Target, a Trm112 family protein: MNSELLEIICCPETKQELLLAERDVVRKINRSIRDGAIKNRGGETVKERIDGGLIRKDGTVLYPIRKDIPILLIDESIKL

Starting nanobody (VHH), numbered sequentially along the chain: QVQLQESGGGLVQAGGSLKLSCTASGLTSRILAMGWFRQIARKKREFVASINLIVGRTNYLDSVKGRFIISRDDAKNTLYLQMNSLKPEDTAVYYCAATTELGTEFSEEDFDYWGQGTQVTVSS

All structures, and all verdicts on whether a mutation helped, harmed or maintained binding, were computed rather than measured.

## Design 1: I54D/V55L

In the starting nanobody's CDR2, Ile54 lay against the target's helical Ile29, while Val55 grazed target Val25, Ile55, Gly59 and Leu80. I54D/V55L came out far behind in the prediction and could not be placed reliably on the target. Putting a carboxylate against a hydrophobic surface was probably costly, although the two mutations were not separated. The starting sequence remained the incumbent, the best design so far.

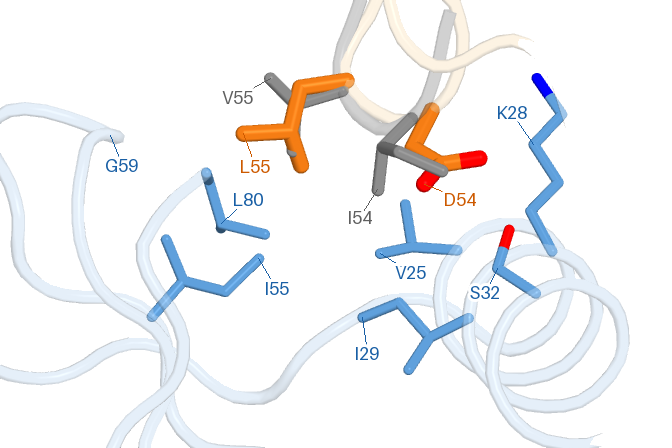
I54D/V55L laid onto the starting pose near target Val25, Ile29 and Leu80, with old side chains gray, new ones orange and target residues blue. Throughout, dashed lines are the polar contacts of just the one model drawn; a bond that most other predictions lack is treated as absent in the text.

## Design 2: R30H/L53F

Arg30 in CDR1 rested on the target's loop residue Ala37, and the backbone of Leu53 in CDR2 hydrogen-bonded to target Lys28. With R30H/L53F, the modelled interaction became much stronger, and this design became the incumbent. His30 kept the Ala37 contact and added a hydrogen bond to the backbone of target Asp35. Phe53 only brushed Lys28, and binder Ser29 lost its hydrogen bond to Asp35. The compact imidazole may suit this backbone better than a long, flexible arginine, but neither mutation was tested alone.

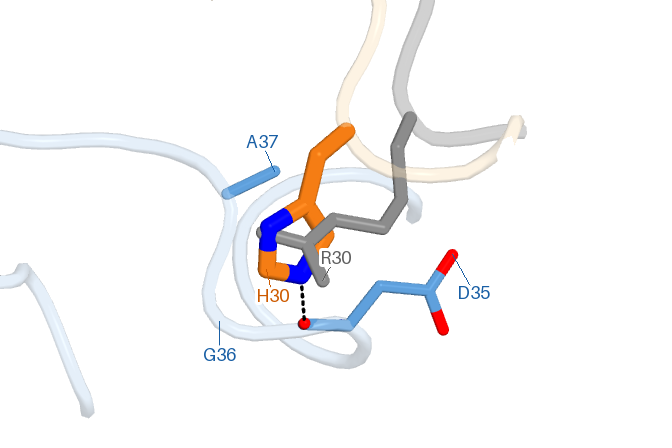
R30H beside target Asp35, Gly36 and Ala37.

## Design 3: I54F

The incumbent's Ile54 sat against target Lys28 and Ile29. I54F was a poorer predicted binder and was discarded. The ring retained both contacts and also reached target Ser32, Ile38 and Leu80, but binder Val55 lost its packing against Leu80. The larger side chain apparently gained contacts at the expense of its neighbour's fit.

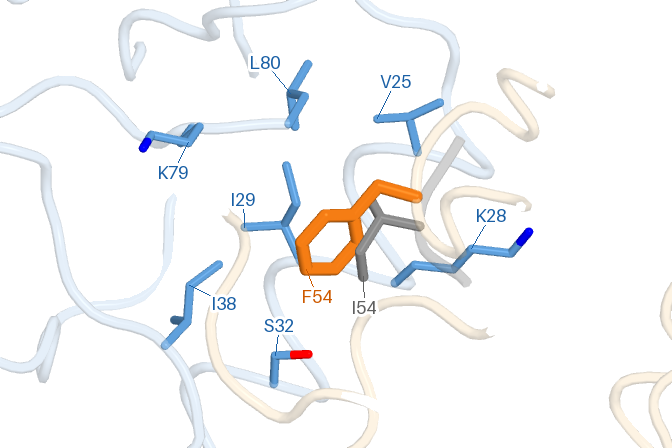
I54F among target Lys28, Ile29, Ser32, Ile38 and Leu80.

## Design 4: S29Y/L102Y

Ser29 in CDR1 leaned on target Asp35. Leu102 in CDR3 packed against target Leu80, and its backbone hydrogen-bonded to target Lys79. S29Y/L102Y gave a large predicted loss and was dropped. No dependable binding arrangement emerged, perhaps because one or both tyrosines were too bulky for these sites.

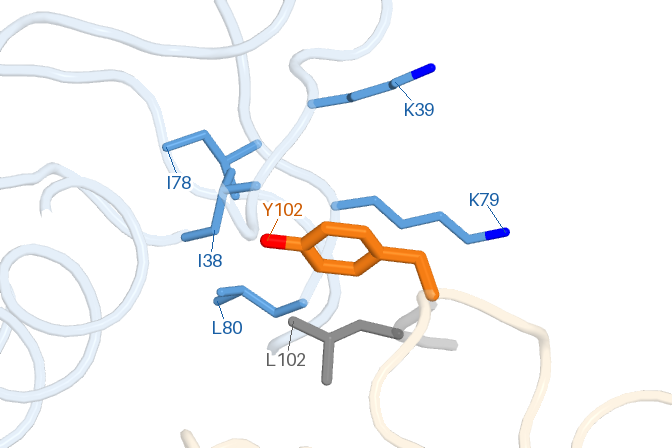
L102Y near target Ile38, Lys79 and Leu80.

## Design 5: H30S/T100V

Binder His30 engaged the target's Asp35 backbone and Ala37, while Thr100 in CDR3 only skimmed Ala37. H30S/T100V fell far behind the incumbent in the prediction. Ser30 made no lasting contact, and Val100 remained as peripheral as threonine. Binder Ser29 and Val55 lost packing contacts, and Leu102 lost its hydrogen bond. Serine was probably too short to replace histidine, though a contribution from T100V could not be excluded.

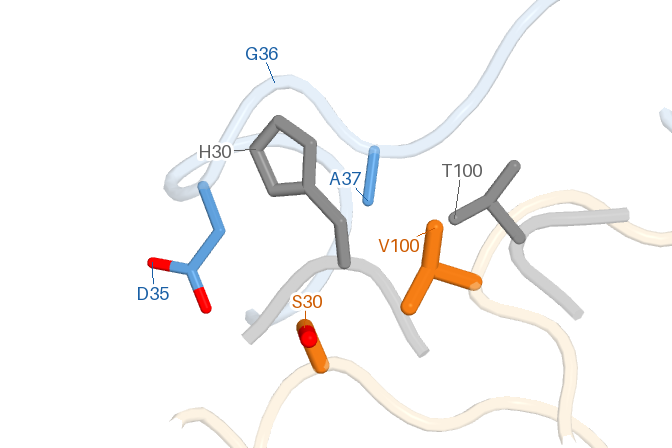
H30S/T100V near target Asp35, Gly36 and Ala37.

## Design 6: S29Q/I54L/T104I

Binder Ser29 contacted target Asp35, binder Ile54 contacted target Lys28 and Ile29, and Thr104 in CDR3 had no stable partner. S29Q/I54L/T104I was predicted to be strongly deleterious and was not kept.

The nanobody shifted on the target. Gln29 formed a backbone hydrogen bond to target Arg31, Leu54 kept only Lys28, and Ile104 remained unengaged. Binder Leu102 reached target Ile38 and binder Glu105 paired with target Lys79, but His30 lost both its contacts and Val55 left target Val25. The new interactions apparently did not compensate for those given up.

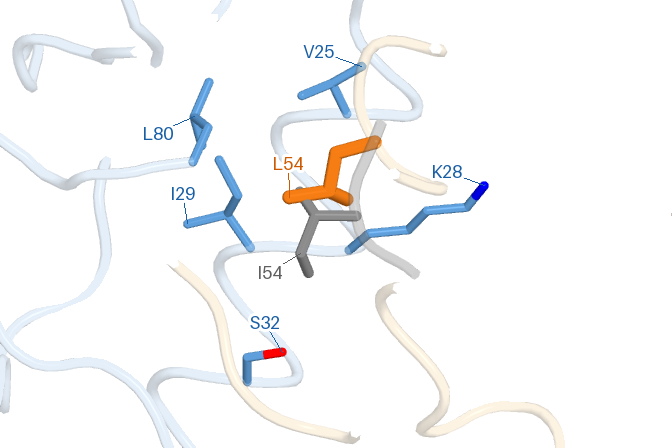
I54L near target Val25, Lys28, Ile29 and Ser32.

## Design 7: I54T/L102I

Binder Ile54 and Leu102 supplied hydrophobic contacts, the former to target Lys28 and Ile29 and the latter to target Leu80. The modelled interaction became much weaker with I54T/L102I, leaving the incumbent in place. The position of the nanobody became uncertain. Threonine is smaller and more polar than isoleucine, and isoleucine branches closer to the backbone than leucine, so both contacts may have suffered.

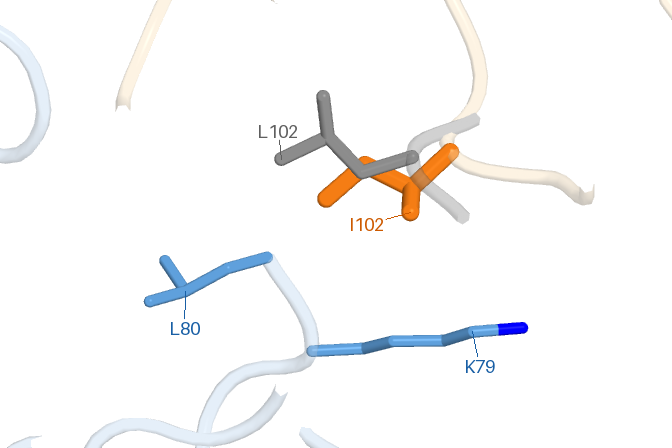
L102I beside target Lys79 and Leu80.

## Design 8: G56D

Gly56 in CDR2 had no persistent contact with the target. G56D came out ahead in the prediction and became the incumbent. Asp56 formed a salt bridge with target Lys28, which presumably outweighed any repulsion from nearby target Asp24.

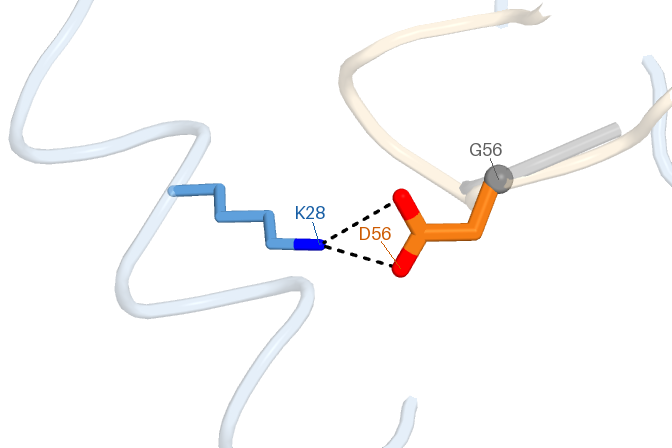
G56D beside target Lys28.

## Design 9: T99A

Thr99 in CDR3 did not consistently touch the target. T99A was predicted to be neutral and was not adopted here. Alanine made no steady contact either, suggesting that the threonine hydroxyl contributed little.

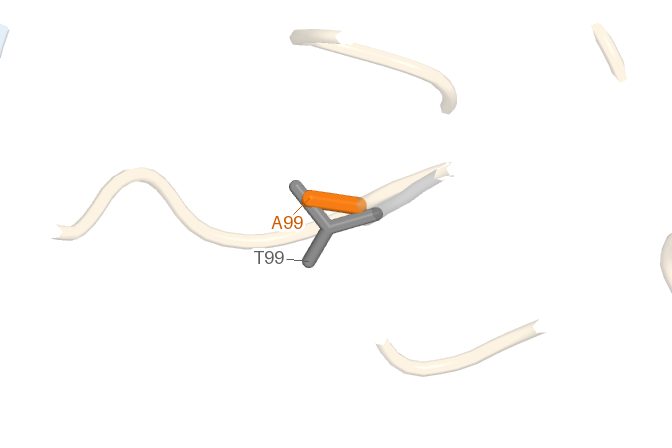
T99A, with no target residue close enough to be drawn.

## Design 10: F106T

Phe106 in CDR3 likewise lacked a regular partner on the target. F106T left predicted binding about the same, and the incumbent stood. Thr106 was also unengaged, which probably explained why losing the ring mattered so little.

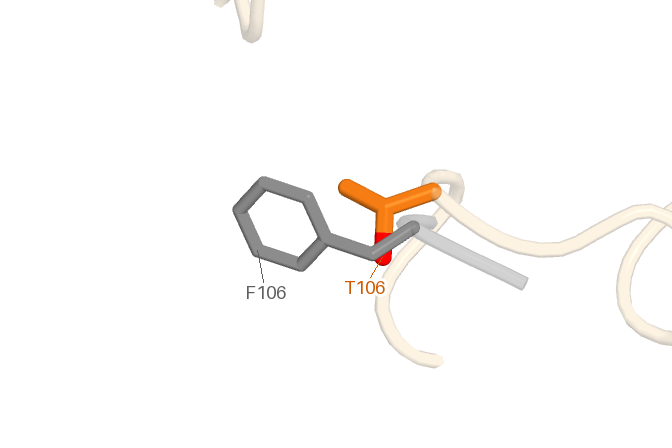
F106T, with no target residue within drawing range.

## Design 11: T99A/T104P/E105L

None of the CDR3 residues Thr99, Thr104 and Glu105 held a stable contact with the target. T99A/T104P/E105L produced a predicted gain, and all three mutations were carried forward.

The contacts did not explain this result: the new residues remained unengaged, and binder Glu101 lost a salt bridge with target Lys39. Because T99A alone had been neutral, the gain probably involved one or both of the other mutations. Proline might have restrained the loop, or removing a charge might have changed its preferred shape.

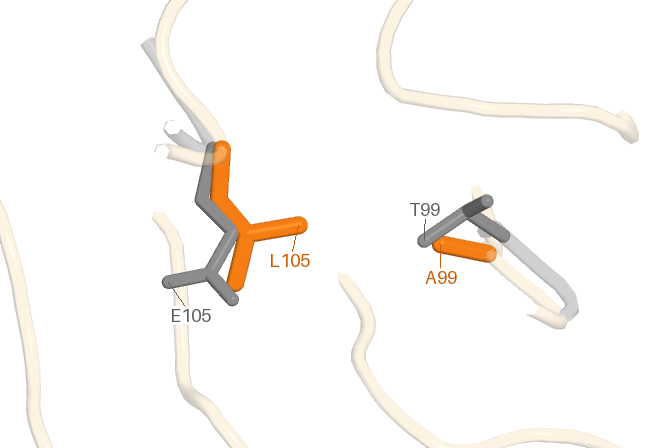
E105L and T99A, with no target residue near enough to be shown.

## Design 12: L102Y

Binder Leu102 still lay against target Leu80 and made its backbone hydrogen bond to target Lys79. L102Y alone was a far poorer predicted binder and was rejected. As in design 4, the complex could not be modelled reliably. Tyrosine at this position was thus sufficient for a large loss, probably because its rigid ring did not fit the space leucine occupied.

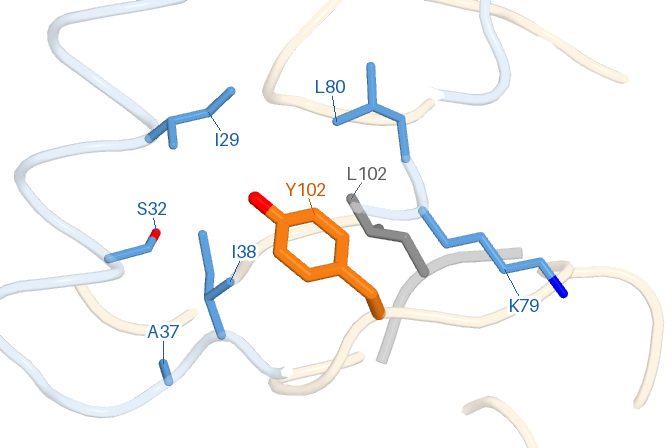
L102Y near target Ile29, Ile38, Lys79 and Leu80.

## Design 13: H30R/N52D/D56G

Binder His30 contacted target Asp35 and Ala37, Asn52 in CDR2 lightly touched target Leu80, and binder Asp56 paired with target Lys28. H30R/N52D/D56G was predicted to be highly deleterious and was set aside. No trustworthy arrangement was found. Reverting two positions removed the side chains responsible for a hydrogen bond and a salt bridge, while Asp52 may have brought an unfavorable charge near Leu80. Their separate effects were unresolved.

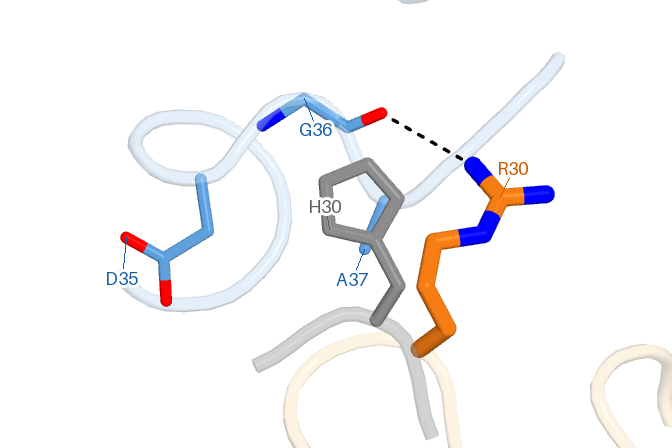
H30R near target Asp35, Gly36 and Ala37.

## Design 14: D56E

Binder Asp56 formed its salt bridge with target Lys28 while lying close to target Asp24. D56E finished about level in the prediction, so aspartate was retained. Glu56 preserved the bridge and no longer approached Asp24 closely. The acidic group therefore seemed more important than side-chain length, and the nearby like charge seemed to cost little.

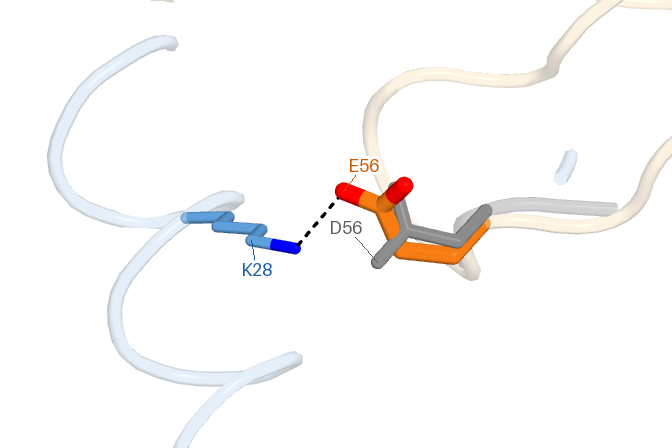
D56E beside target Lys28.

## Design 15: S29D/F53G/I54L

Binder Ser29 rested on target Asp35, Phe53 grazed target Lys28, and Ile54 packed against both Lys28 and target Ile29. S29D/F53G/I54L caused a large predicted loss and went no further. Gly53 and Leu54 contacted the same residues as their predecessors, and Asp29 still touched Asp35, now bringing two negative charges together. That repulsion was a plausible cause, although glycine could also have loosened CDR2 and leucine could have fitted less well.

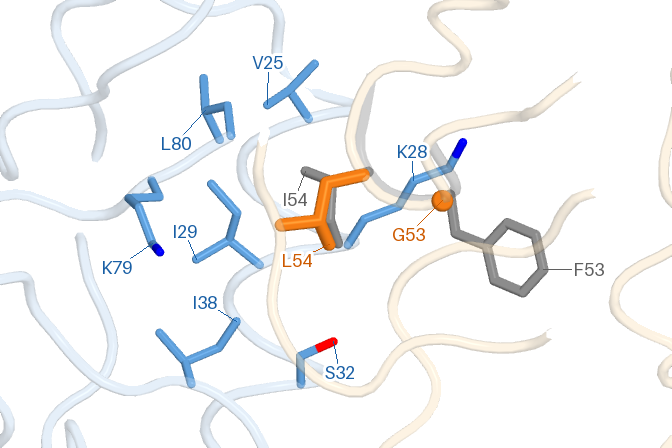
I54L and F53G near target Val25, Lys28 and Ile29.

## Design 16: H30R/N52Q/F53N

Binder His30 held the target's Asp35 backbone and Ala37, whereas Asn52 and Phe53 had only slight contact with target Leu80 and Lys28, respectively. H30R/N52Q/F53N weakened the modelled interaction greatly, and the incumbent was kept. Arg30 retained Ala37 without the hydrogen bond, and Gln52 and Asn53 remained marginal. Binder Val55 lost Leu80, and Asp56 lost its salt bridge along with its proximity to target Asp24. Positions 52 and 53 may therefore help position the rest of CDR2, though the change at 30 confounded that reading.

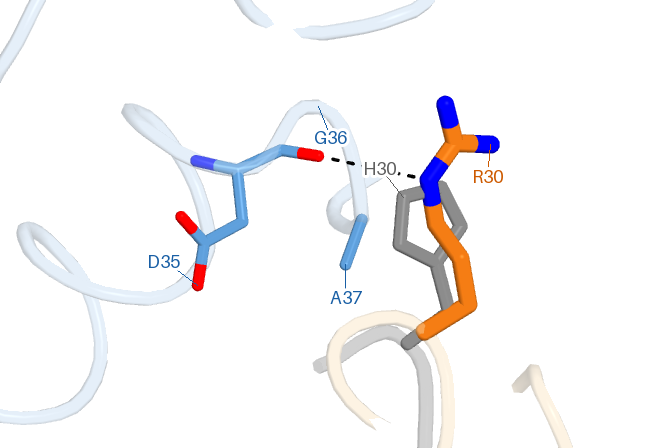
H30R beside target Asp35, Gly36 and Ala37.

## Design 17: L102I

Binder Leu102 engaged the target's terminal Lys79 and Leu80. L102I came out behind in the prediction and was not retained. Ile102 kept the backbone hydrogen bond and packed against both residues, and binder Glu101 regained its salt bridge with target Lys39. However, Leu32 in CDR1 lost its contact with target Ile38. Even an isomer of leucine apparently disturbed the surrounding fit.

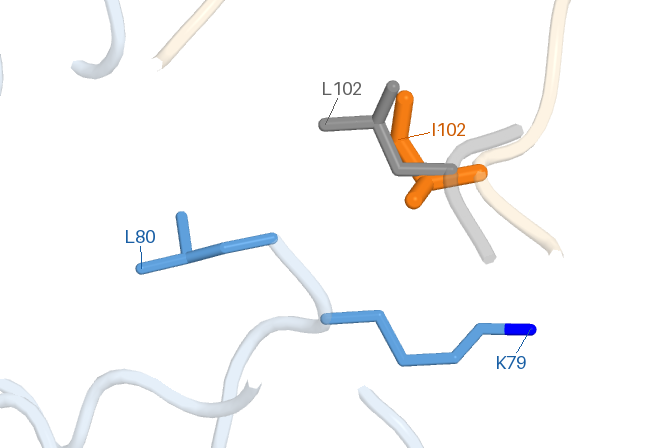
L102I next to target Lys79 and Leu80.

## Design 18: L102W

The incumbent's Leu102, bonded through its backbone to target Lys79 and resting on target Leu80, was exchanged for tryptophan. L102W was a much poorer predicted binder and was discarded. The nanobody could not be positioned with confidence, suggesting that the indole, like tyrosine's ring, was too large for the site.

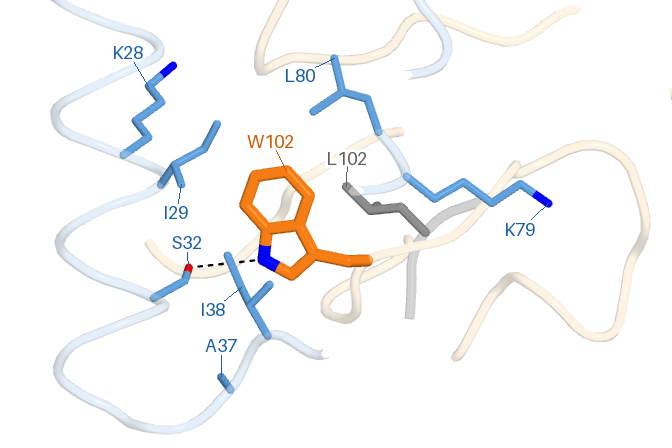
L102W near target Ile29, Ile38, Lys79 and Leu80.

## Final design and target preferences

The best overall was design 11, carrying R30H/L53F/G56D/T99A/T104P/E105L. It came out far ahead of the starting nanobody in the prediction, with a confidently modelled interface.

Final sequence: QVQLQESGGGLVQAGGSLKLSCTASGLTSHILAMGWFRQIARKKREFVASINFIVDRTNYLDSVKGRFIISRDDAKNTLYLQMNSLKPEDTAVYYCAAATELGPLFSEEDFDYWGQGTQVTVSS

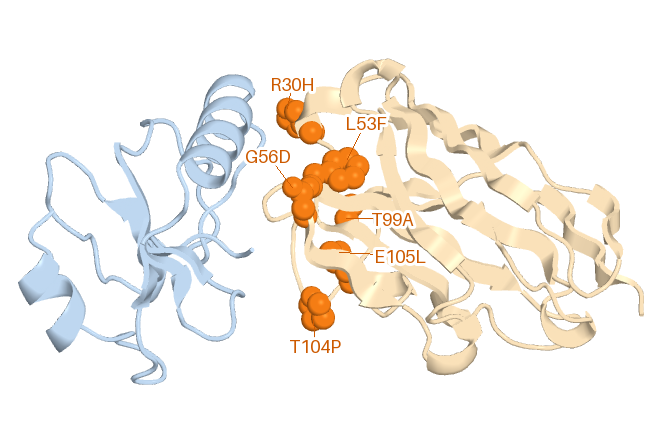
The final complex, with the target pale blue, the binder pale orange and side chains that differ from the start shown as orange spheres.

The predictions favored medium-sized aliphatic side chains at the hydrophobic contacts: binder Ile54 on target Lys28 and Ile29, and binder Leu102 on target Leu80. Neither was replaced without a predicted loss. Binder Val55 also covered target Val25 and Leu80, and binder Leu32 met target Ile38.

Among polar contacts, they favored Asp or Glu at binder position 56, facing target Lys28, and His30 against the target's Asp35 backbone and Ala37, although histidine's benefit was never separated from that of Phe53. Binder Arg57 hydrogen-bonded to the backbone of target Gly59 and Leu80, and binder Glu101 paired with target Lys79, but neither was varied. Away from the target, the CDR3 combination Ala99, Pro104 and Leu105 was preferred for reasons the contacts left open.

The predictions argued most directly against aromatic residues at binder positions 54 and 102 and against isoleucine at 102. Evidence from combined mutations also discouraged polar residues at 54, serine or arginine at 30, glycine or asparagine at 53, and a larger or acidic replacement for Ser29 beside target Asp35.